# Mutating a minibinder against Wag31

The target is the cell wall synthesis protein Wag31 from Saccharomonospora, possibly a single domain of it.

Target sequence: MSFTAEDIREIHFDNAPLGRRGYAKAEVDAFVTRIAETLEGEDDLTAAEVHHVQFGRPLLGRRGYDEQQVDEFLDAVEEQLANSNPLGRVPTRTRVHES

Starting minibinder, 90 residues: GPIELSEEEVSELADVLMARVRRENPEEVRRGGSLLSDEDLRYMRRHVEEVVREAAEAGNLDEDAMAEEAGFVILRYFRRAIRRAARAAQ

Structure prediction before any mutation:
């Protein structure tokens, strides 16, 4: 445990390294705000929505956020939301069930 | 202006893009292919179809550009699954 809404609102991501696309900052920032609002009871993001969210690439000439930092943060948020609402878990997902 | 595509045409273009990205990235497919759930695969396809719809809305169905955007979606699913599995093994 885990993020509070304040932790979420203060989160920092580095710019993507040169040669990497990164995630569009405005899109990540908007989603981070929704996470904070969900933890405050003002929004209703589920673990599945966090798992599947997509971000566009930055506009030409702009740097995006580092993809790995954002993804690691989102994985942690997903786990927190799944633990707070067990019905929101995705019970059919397994590492090897596709086999 | 925007290009109108039927659902069938969107699905066919998504198939082309998915096949191309997999062909161009065999290492990620080999490492991550068994780590994606059925739900991951359904959402991944849905997102690739959105790449096609967005390109059509923009009036530009350049396959190289669409493959780049689809690759961004597809490889993210594979890389996240690979990273999660590696962290779980620590």
């Amino acid at each position: 445990m885990s993020f509070t809404a304040e932790d979420i609102r203060e989160i920092h991501f580095d710019n993507a390294p040169l040669g990497r696309r990164g995630y569009a900052k405005a899109e990540v920032d908007a989603f981070v705000t929704r996470i904070a609002e969900t933890l405050e009871g003002e929004d209703d993001l589920t673990a599945a929505e966090v798992h599947h969210v997509q971000f566009g690439r930055p506009l030409l000439g702009r740097r995006g956020y580092d993809e790995q930092q954002v993804d690691e943060f989102l994985d942690a948020v997903e786990e927190q939301l799944a633990n707070s609402n067990p019905l929101g878990r995705v019970p059919t997902r397994t590492r090897v069930h596709e086999s | 202006g925007p290009i109108e595509l039927s659902e069938e045409e969107v699905s066919e273009l998504a198939d082309v893009l998915m096949a191309r990205v997999r062909r161009e990235n065999p290492e990620e497919v080999r490492r991550g292919g068994s780590l994606l759930s059925d739900e991951d695969l359904r959402y991944m396809r849905r997102h690739v179809e959105e790449v096609v719809r967005e390109a059509a809305e923009a009036g530009n169905l350049d396959e190289d550009a669409m493959a780049e955007e689809a690759g961004f979606v597809i490889l993210r699913y594979f890389r996240r699954a690979i990273r999660r599995a590696a962290r779980a093994a620590q």

The site on the target has a histidine pair, H51 and H52, and a loop surface that includes R21, Y23 and V53 through R57. An acidic helix presents E67, D71, E72, D75 and E78. The binder's helix 3 faces the histidines, while its helix 4 runs across the loops and the acidic helix.

All structures and outcomes here are computed, so each change in binding is a prediction rather than a measurement. Every step mutates the baseline, the best design so far, and is judged against it.

## Step 1: S37W

With the loop mutation S37W, predicted affinity decreases. The serine has no stable partner, whereas the tryptophan rests against target H51, T92 and R93. Added contact alone is evidently not enough, perhaps because the bulky ring is awkward to accommodate. S37 stays.

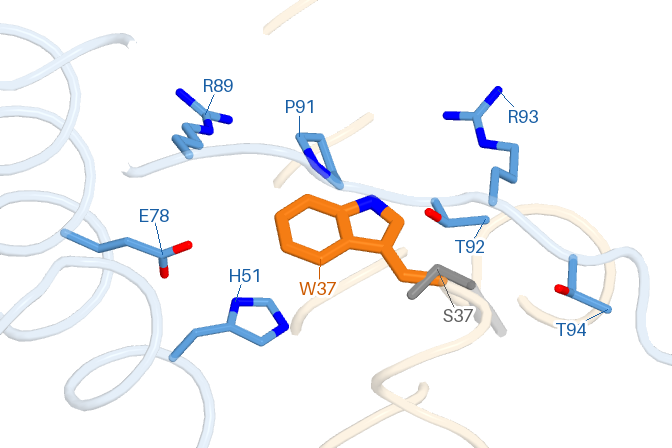
S37W is shown near target H51, T92 and R93, with the old side chain gray, the new one orange and target residues blue. Throughout, dashed lines are the polar contacts of just the one model drawn; the discussion ignores those that don't recur across predictions.

## Step 2: A85R

The predicted effect of A85R, in helix 4, is positive, and this variant becomes the baseline. Neither alanine nor arginine holds a lasting contact with the target, so the contacts do not explain the gain. Extra positive charge may complement the acidic helix from a distance.

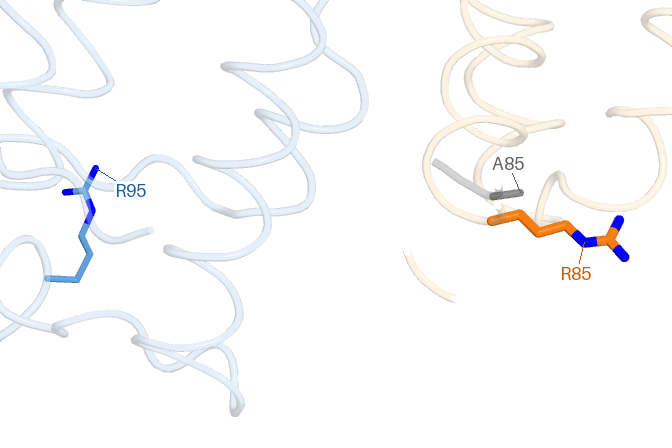
A85R is shown with target R95.

## Step 3: R79W

Computed binding goes down with R79W in helix 4. The arginine only grazes target E67, and the tryptophan finds no consistent partner. Binder R83 also trades packing against target E72 for a salt bridge to D71. Losing a positive charge beside an acidic surface is a plausible cost, and R79 is retained.

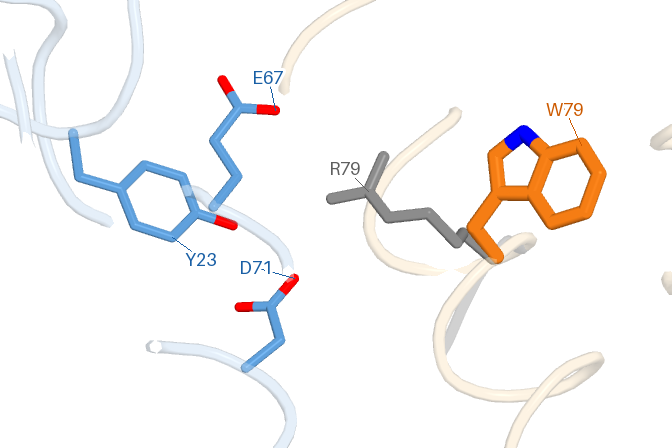
R79W is shown beside target Y23, E67 and D71.

## Step 4: D40T, E69I and R79L

Combining D40T in helix 3 with E69I and R79L in helix 4 has a strongly negative predicted effect. In the baseline, D40 hydrogen-bonds to target H51, E69 pairs with target R57, and R79 brushes target E67. All three positions lose their charge, but the variant cannot be placed reliably on the target, and no single mutation can be blamed. None is kept.

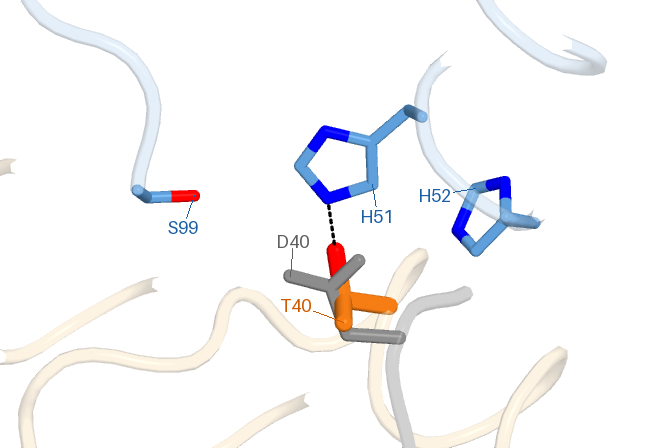
D40T is shown with target H51 and H52.

## Step 5: E39R, R80Q and R83A

When E39R in helix 3 joins R80Q and R83A in helix 4, predicted affinity decreases sharply. Beforehand, E39 hydrogen-bonds to target H52, R80 reaches the target's H51 backbone and forms salt bridges with D75 and E78, and R83 pairs with target E72 and D75.

No dependable binding mode emerges afterward. Stripping arginines from the face opposite the acidic helix is a likely cost, though the charge reversal at binder position 39 may contribute. The baseline stands.

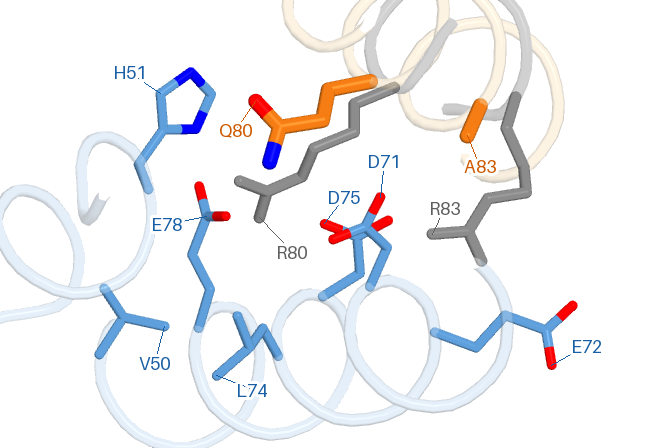
R80Q and R83A are overlaid on the baseline pose near target H51, E72, D75 and E78.

## Step 6: R76P

R76P, in helix 4, sends computed binding far down and is discarded. The arginine hydrogen-bonds to target Y23 and the V53 backbone and forms a salt bridge with target D71. Proline merely skims Y23, and binder H47 loses its hydrogen bond to the target's H52 backbone. New contacts, from binder F72 to target G56 and from binder R80 to the target's V50 backbone, do not compensate. Because proline lacks a backbone NH, it may also distort the helix.

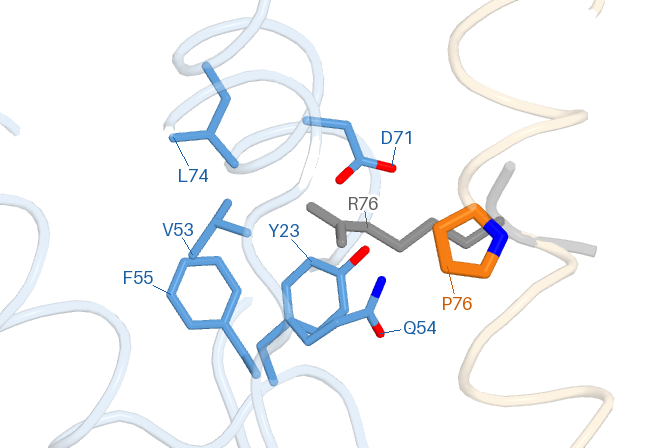
R76P is shown among target Y23, V53 and D71.

## Step 7: Y43F

Predicted affinity is essentially unchanged by Y43F in helix 3. Either ring lies against target H52, which suggests that the tyrosine hydroxyl adds little. Binder R79 gains a salt bridge to target E67 without a clear net benefit, and the baseline keeps Y43.

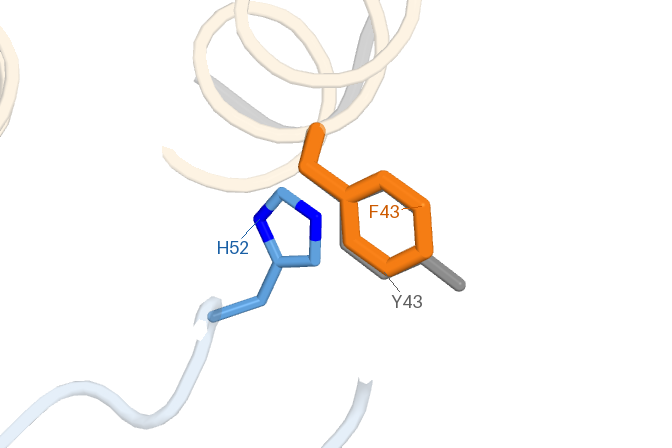
Y43F is shown next to target H52.

## Step 8: R76T

With R76T in helix 4, computed binding goes up, and the mutation is carried forward. Threonine gives up the arginine's hydrogen bonds and salt bridge, and only lightly touches target Y23 and Q54. Its neighbors adjust: binder R79 packs and pairs with target E67, binder Y77 shifts its packing from target H52 to Q54, and binder R80 releases the target's H51 backbone and D75.

A smaller residue may let nearby side chains settle more favorably. Since arginine is dispensable here, the penalty for R76P probably comes from proline itself.

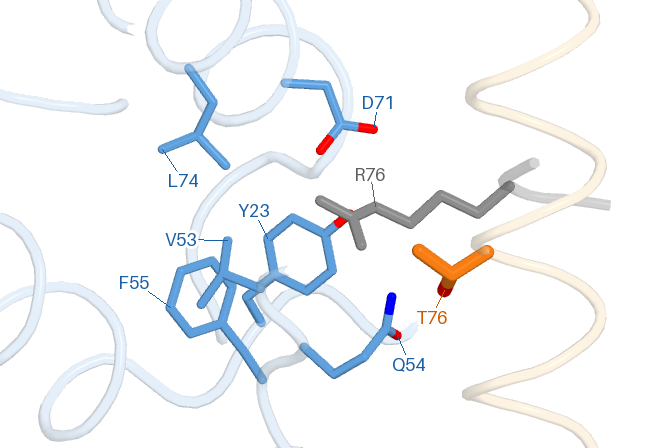
R76T is shown among target Y23, Q54 and D71.

## Step 9: D40K, E68Y and R87K

The predicted effect of D40K in helix 3, together with E68Y and R87K in helix 4, is strongly negative. In the baseline, D40 hydrogen-bonds to target H51, E68 pairs with target R57, and R87 pairs with target D75 and E79. The variant's placement is too uncertain for new contacts to be read. Reversing one negative charge and removing another may spoil the electrostatic match, but the causes are not separated. All three mutations are dropped.

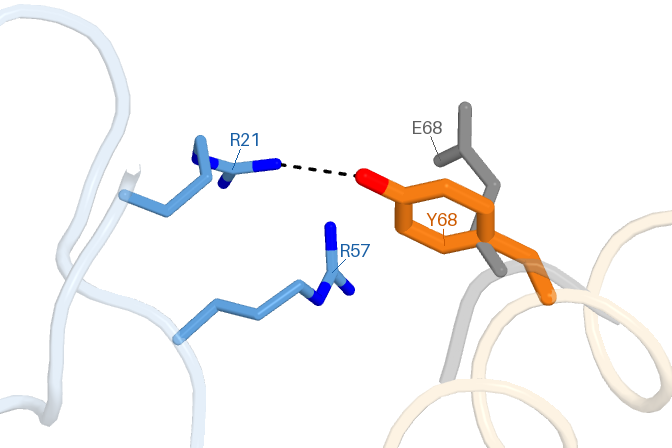
E68Y is shown with target R21 and R57.

## Step 10: Y43F, R46W and E69G

Y43F and R46W in helix 3 are combined with E69G in helix 4, and predicted affinity increases. All three enter the baseline. F43 preserves the packing against target H52, and position 46 has no stable target contact as either arginine or tryptophan. G69 loses the glutamate's salt bridge to target R57, while binder E68 gains one to target R21.

Y43F alone is neutral on an earlier baseline, which points toward the other mutations or the combination, but none can be credited individually.

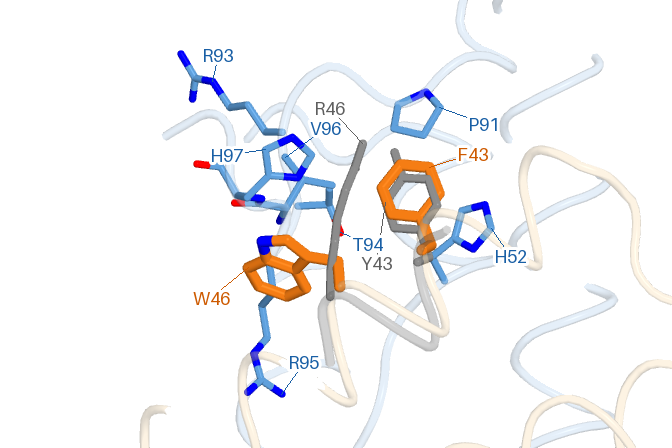
Y43F and R46W are shown with target H52 and tail residues including P91, R93 and V96.

## Step 11: R83Y

R83Y, in helix 4, leaves computed binding about level. The arginine lies against target D71 and E72, hydrogen-bonds to the D71 backbone and pairs with D75. Tyrosine instead rests on target E72 and D75, while binder T76 loses its packing against target Y23. The ring's surface may offset the lost polar contacts. R83 remains.

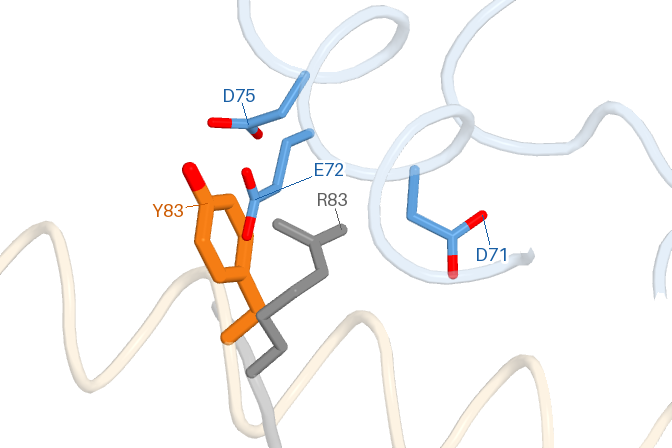
R83Y is shown beside target D71, E72 and D75.

## Step 12: F43V

The predicted effect of F43V in helix 3 is roughly neutral. Valine still meets target H52, although binder T76 again loses its packing against target Y23. Tyrosine, phenylalanine and valine all serve here, suggesting that modest nonpolar contact suffices. The baseline keeps F43.

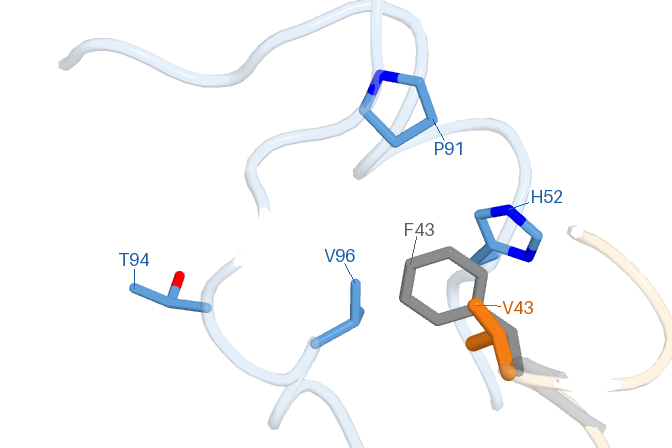
F43V is shown with target H52, P91, T94 and V96.

## Step 13: E50K, A65F and R80K

With E50K in helix 3 and A65F and R80K in helix 4, computed binding goes down steeply. E50 has no regular partner, and A65 only grazes target R57. R80, however, now hydrogen-bonds to target Y23 and the V53 backbone and pairs with target D71, much as binder R76 does in the starting design.

The variant has no well-defined pose and is set aside. Lysine keeps the charge but lacks arginine's branched array of hydrogen-bond donors, making R80K a reasonable suspect, though an unproven one.

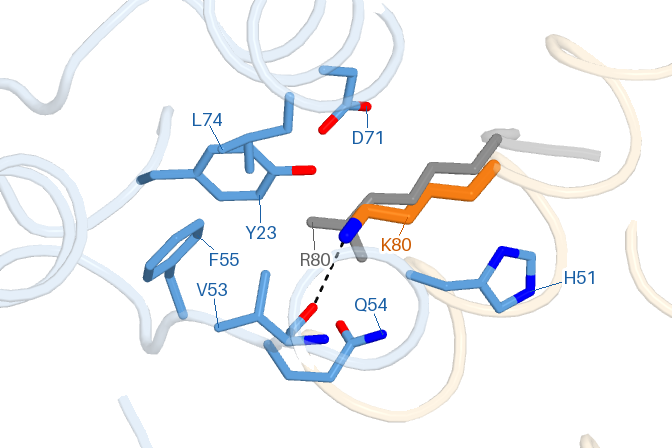
R80K is shown among target Y23, V53 and D71.

## Step 14: R80A

R80A alone greatly decreases predicted affinity. Alanine's methyl group cannot reproduce the polar contacts with target Y23, V53 and D71, and no reliable bound arrangement is found. This single mutation isolates the position and supports the inference that R80 anchors helix 4 in the current baseline. The arginine stays.

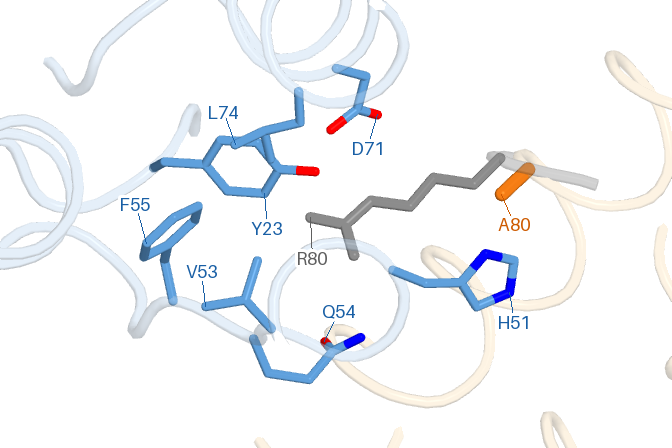
R80A is overlaid on the baseline pose near target Y23, V53 and D71.

## Step 15: D40E, E50P and R79F

D40E and E50P in helix 3, with R79F in helix 4, have a large negative predicted effect. In the baseline, D40 hydrogen-bonds to target H51, E50 has no lasting target contact, and R79 hydrogen-bonds to target Y23 and pairs with target E67 and D71.

The variant cannot be positioned with confidence and is not adopted. Phenylalanine cannot form salt bridges, proline may kink helix 3, and glutamate may overreach the histidine. Any of these could contribute.

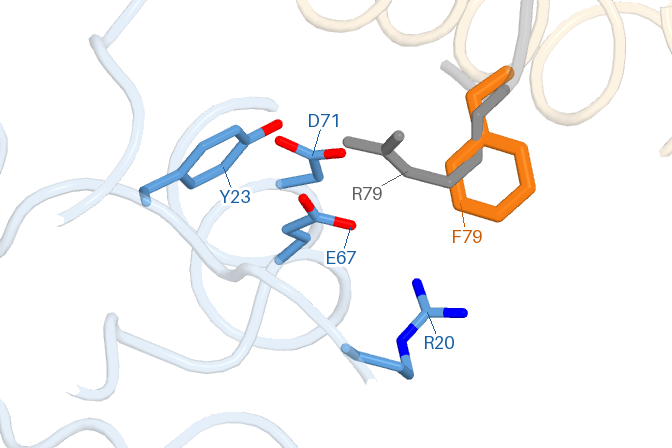
R79F is overlaid on the baseline pose near target Y23, E67 and D71.

## Step 16: D40T, W46L and F72Y

For D40T and W46L in helix 3 plus F72Y in helix 4, computed binding goes down by a wide margin. T40 hydrogen-bonds to target H52 instead of H51, and L46, like W46, has no stable partner. Y72 keeps the ring's packing against target Y23 and R57, adds target G56, and hydrogen-bonds to the target's G22 backbone and E67.

Binder E39 loses its hydrogen bond to target H52, and binder Y77 switches to that histidine's backbone. Disturbance around the histidines may outweigh the new contacts, but the mutations are not tested separately. The baseline is unchanged.

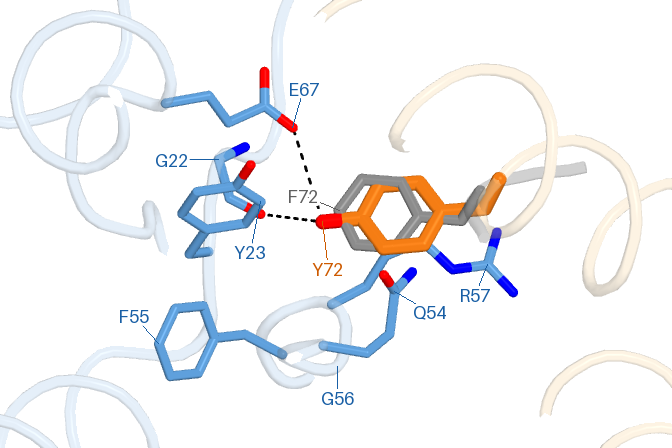
F72Y is shown among target G22, Y23, R57 and E67.

## The final design: Y43F, R46W, E69G, R76T and A85R

The best design is the baseline from step 10, whose predicted affinity is far higher than that of the starting binder.

Final sequence: GPIELSEEEVSELADVLMARVRRENPEEVRRGGSLLSDEDLRFMRWHVEEVVREAAEAGNLDEDAMAEGAGFVILTYFRRAIRRRARAAQ

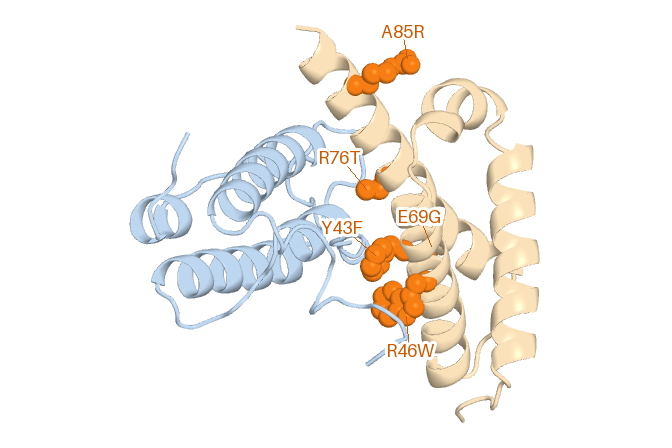
The final complex is shown with the target pale blue, the binder pale orange and the side chains that differ from the start as orange spheres.

## What this target wants from a binder

The predictions favor arginines along binder helix 4, facing the target's acidic helix. R80 has the strongest support, combining a salt bridge to target D71 with hydrogen bonds to target Y23 and the V53 backbone. Binder R79 pairs with target E67 and D71, and binder R84 with target D75 and E78, while binder position 83 also accepts tyrosine. At binder position 76, the small threonine is preferred to arginine.

At the loops, the modelled interface sets acidic binder E68 against target R21 and R57, and aromatic binder F72 against target Y23 and R57. The target's histidines take hydrogen bonds from binder E39, D40, H47 and Y77. None of these binder residues is mutated alone, so their preferences are less certain. Binder position 43 covers target H52 about equally well with a ring or a valine.

The predictions disfavor tryptophan at binder positions 37 and 79, proline at 76 and alanine at 80, as well as every tested combination that replaces D40. They favor intact helices and complementary charges over added bulk or extra contacts alone.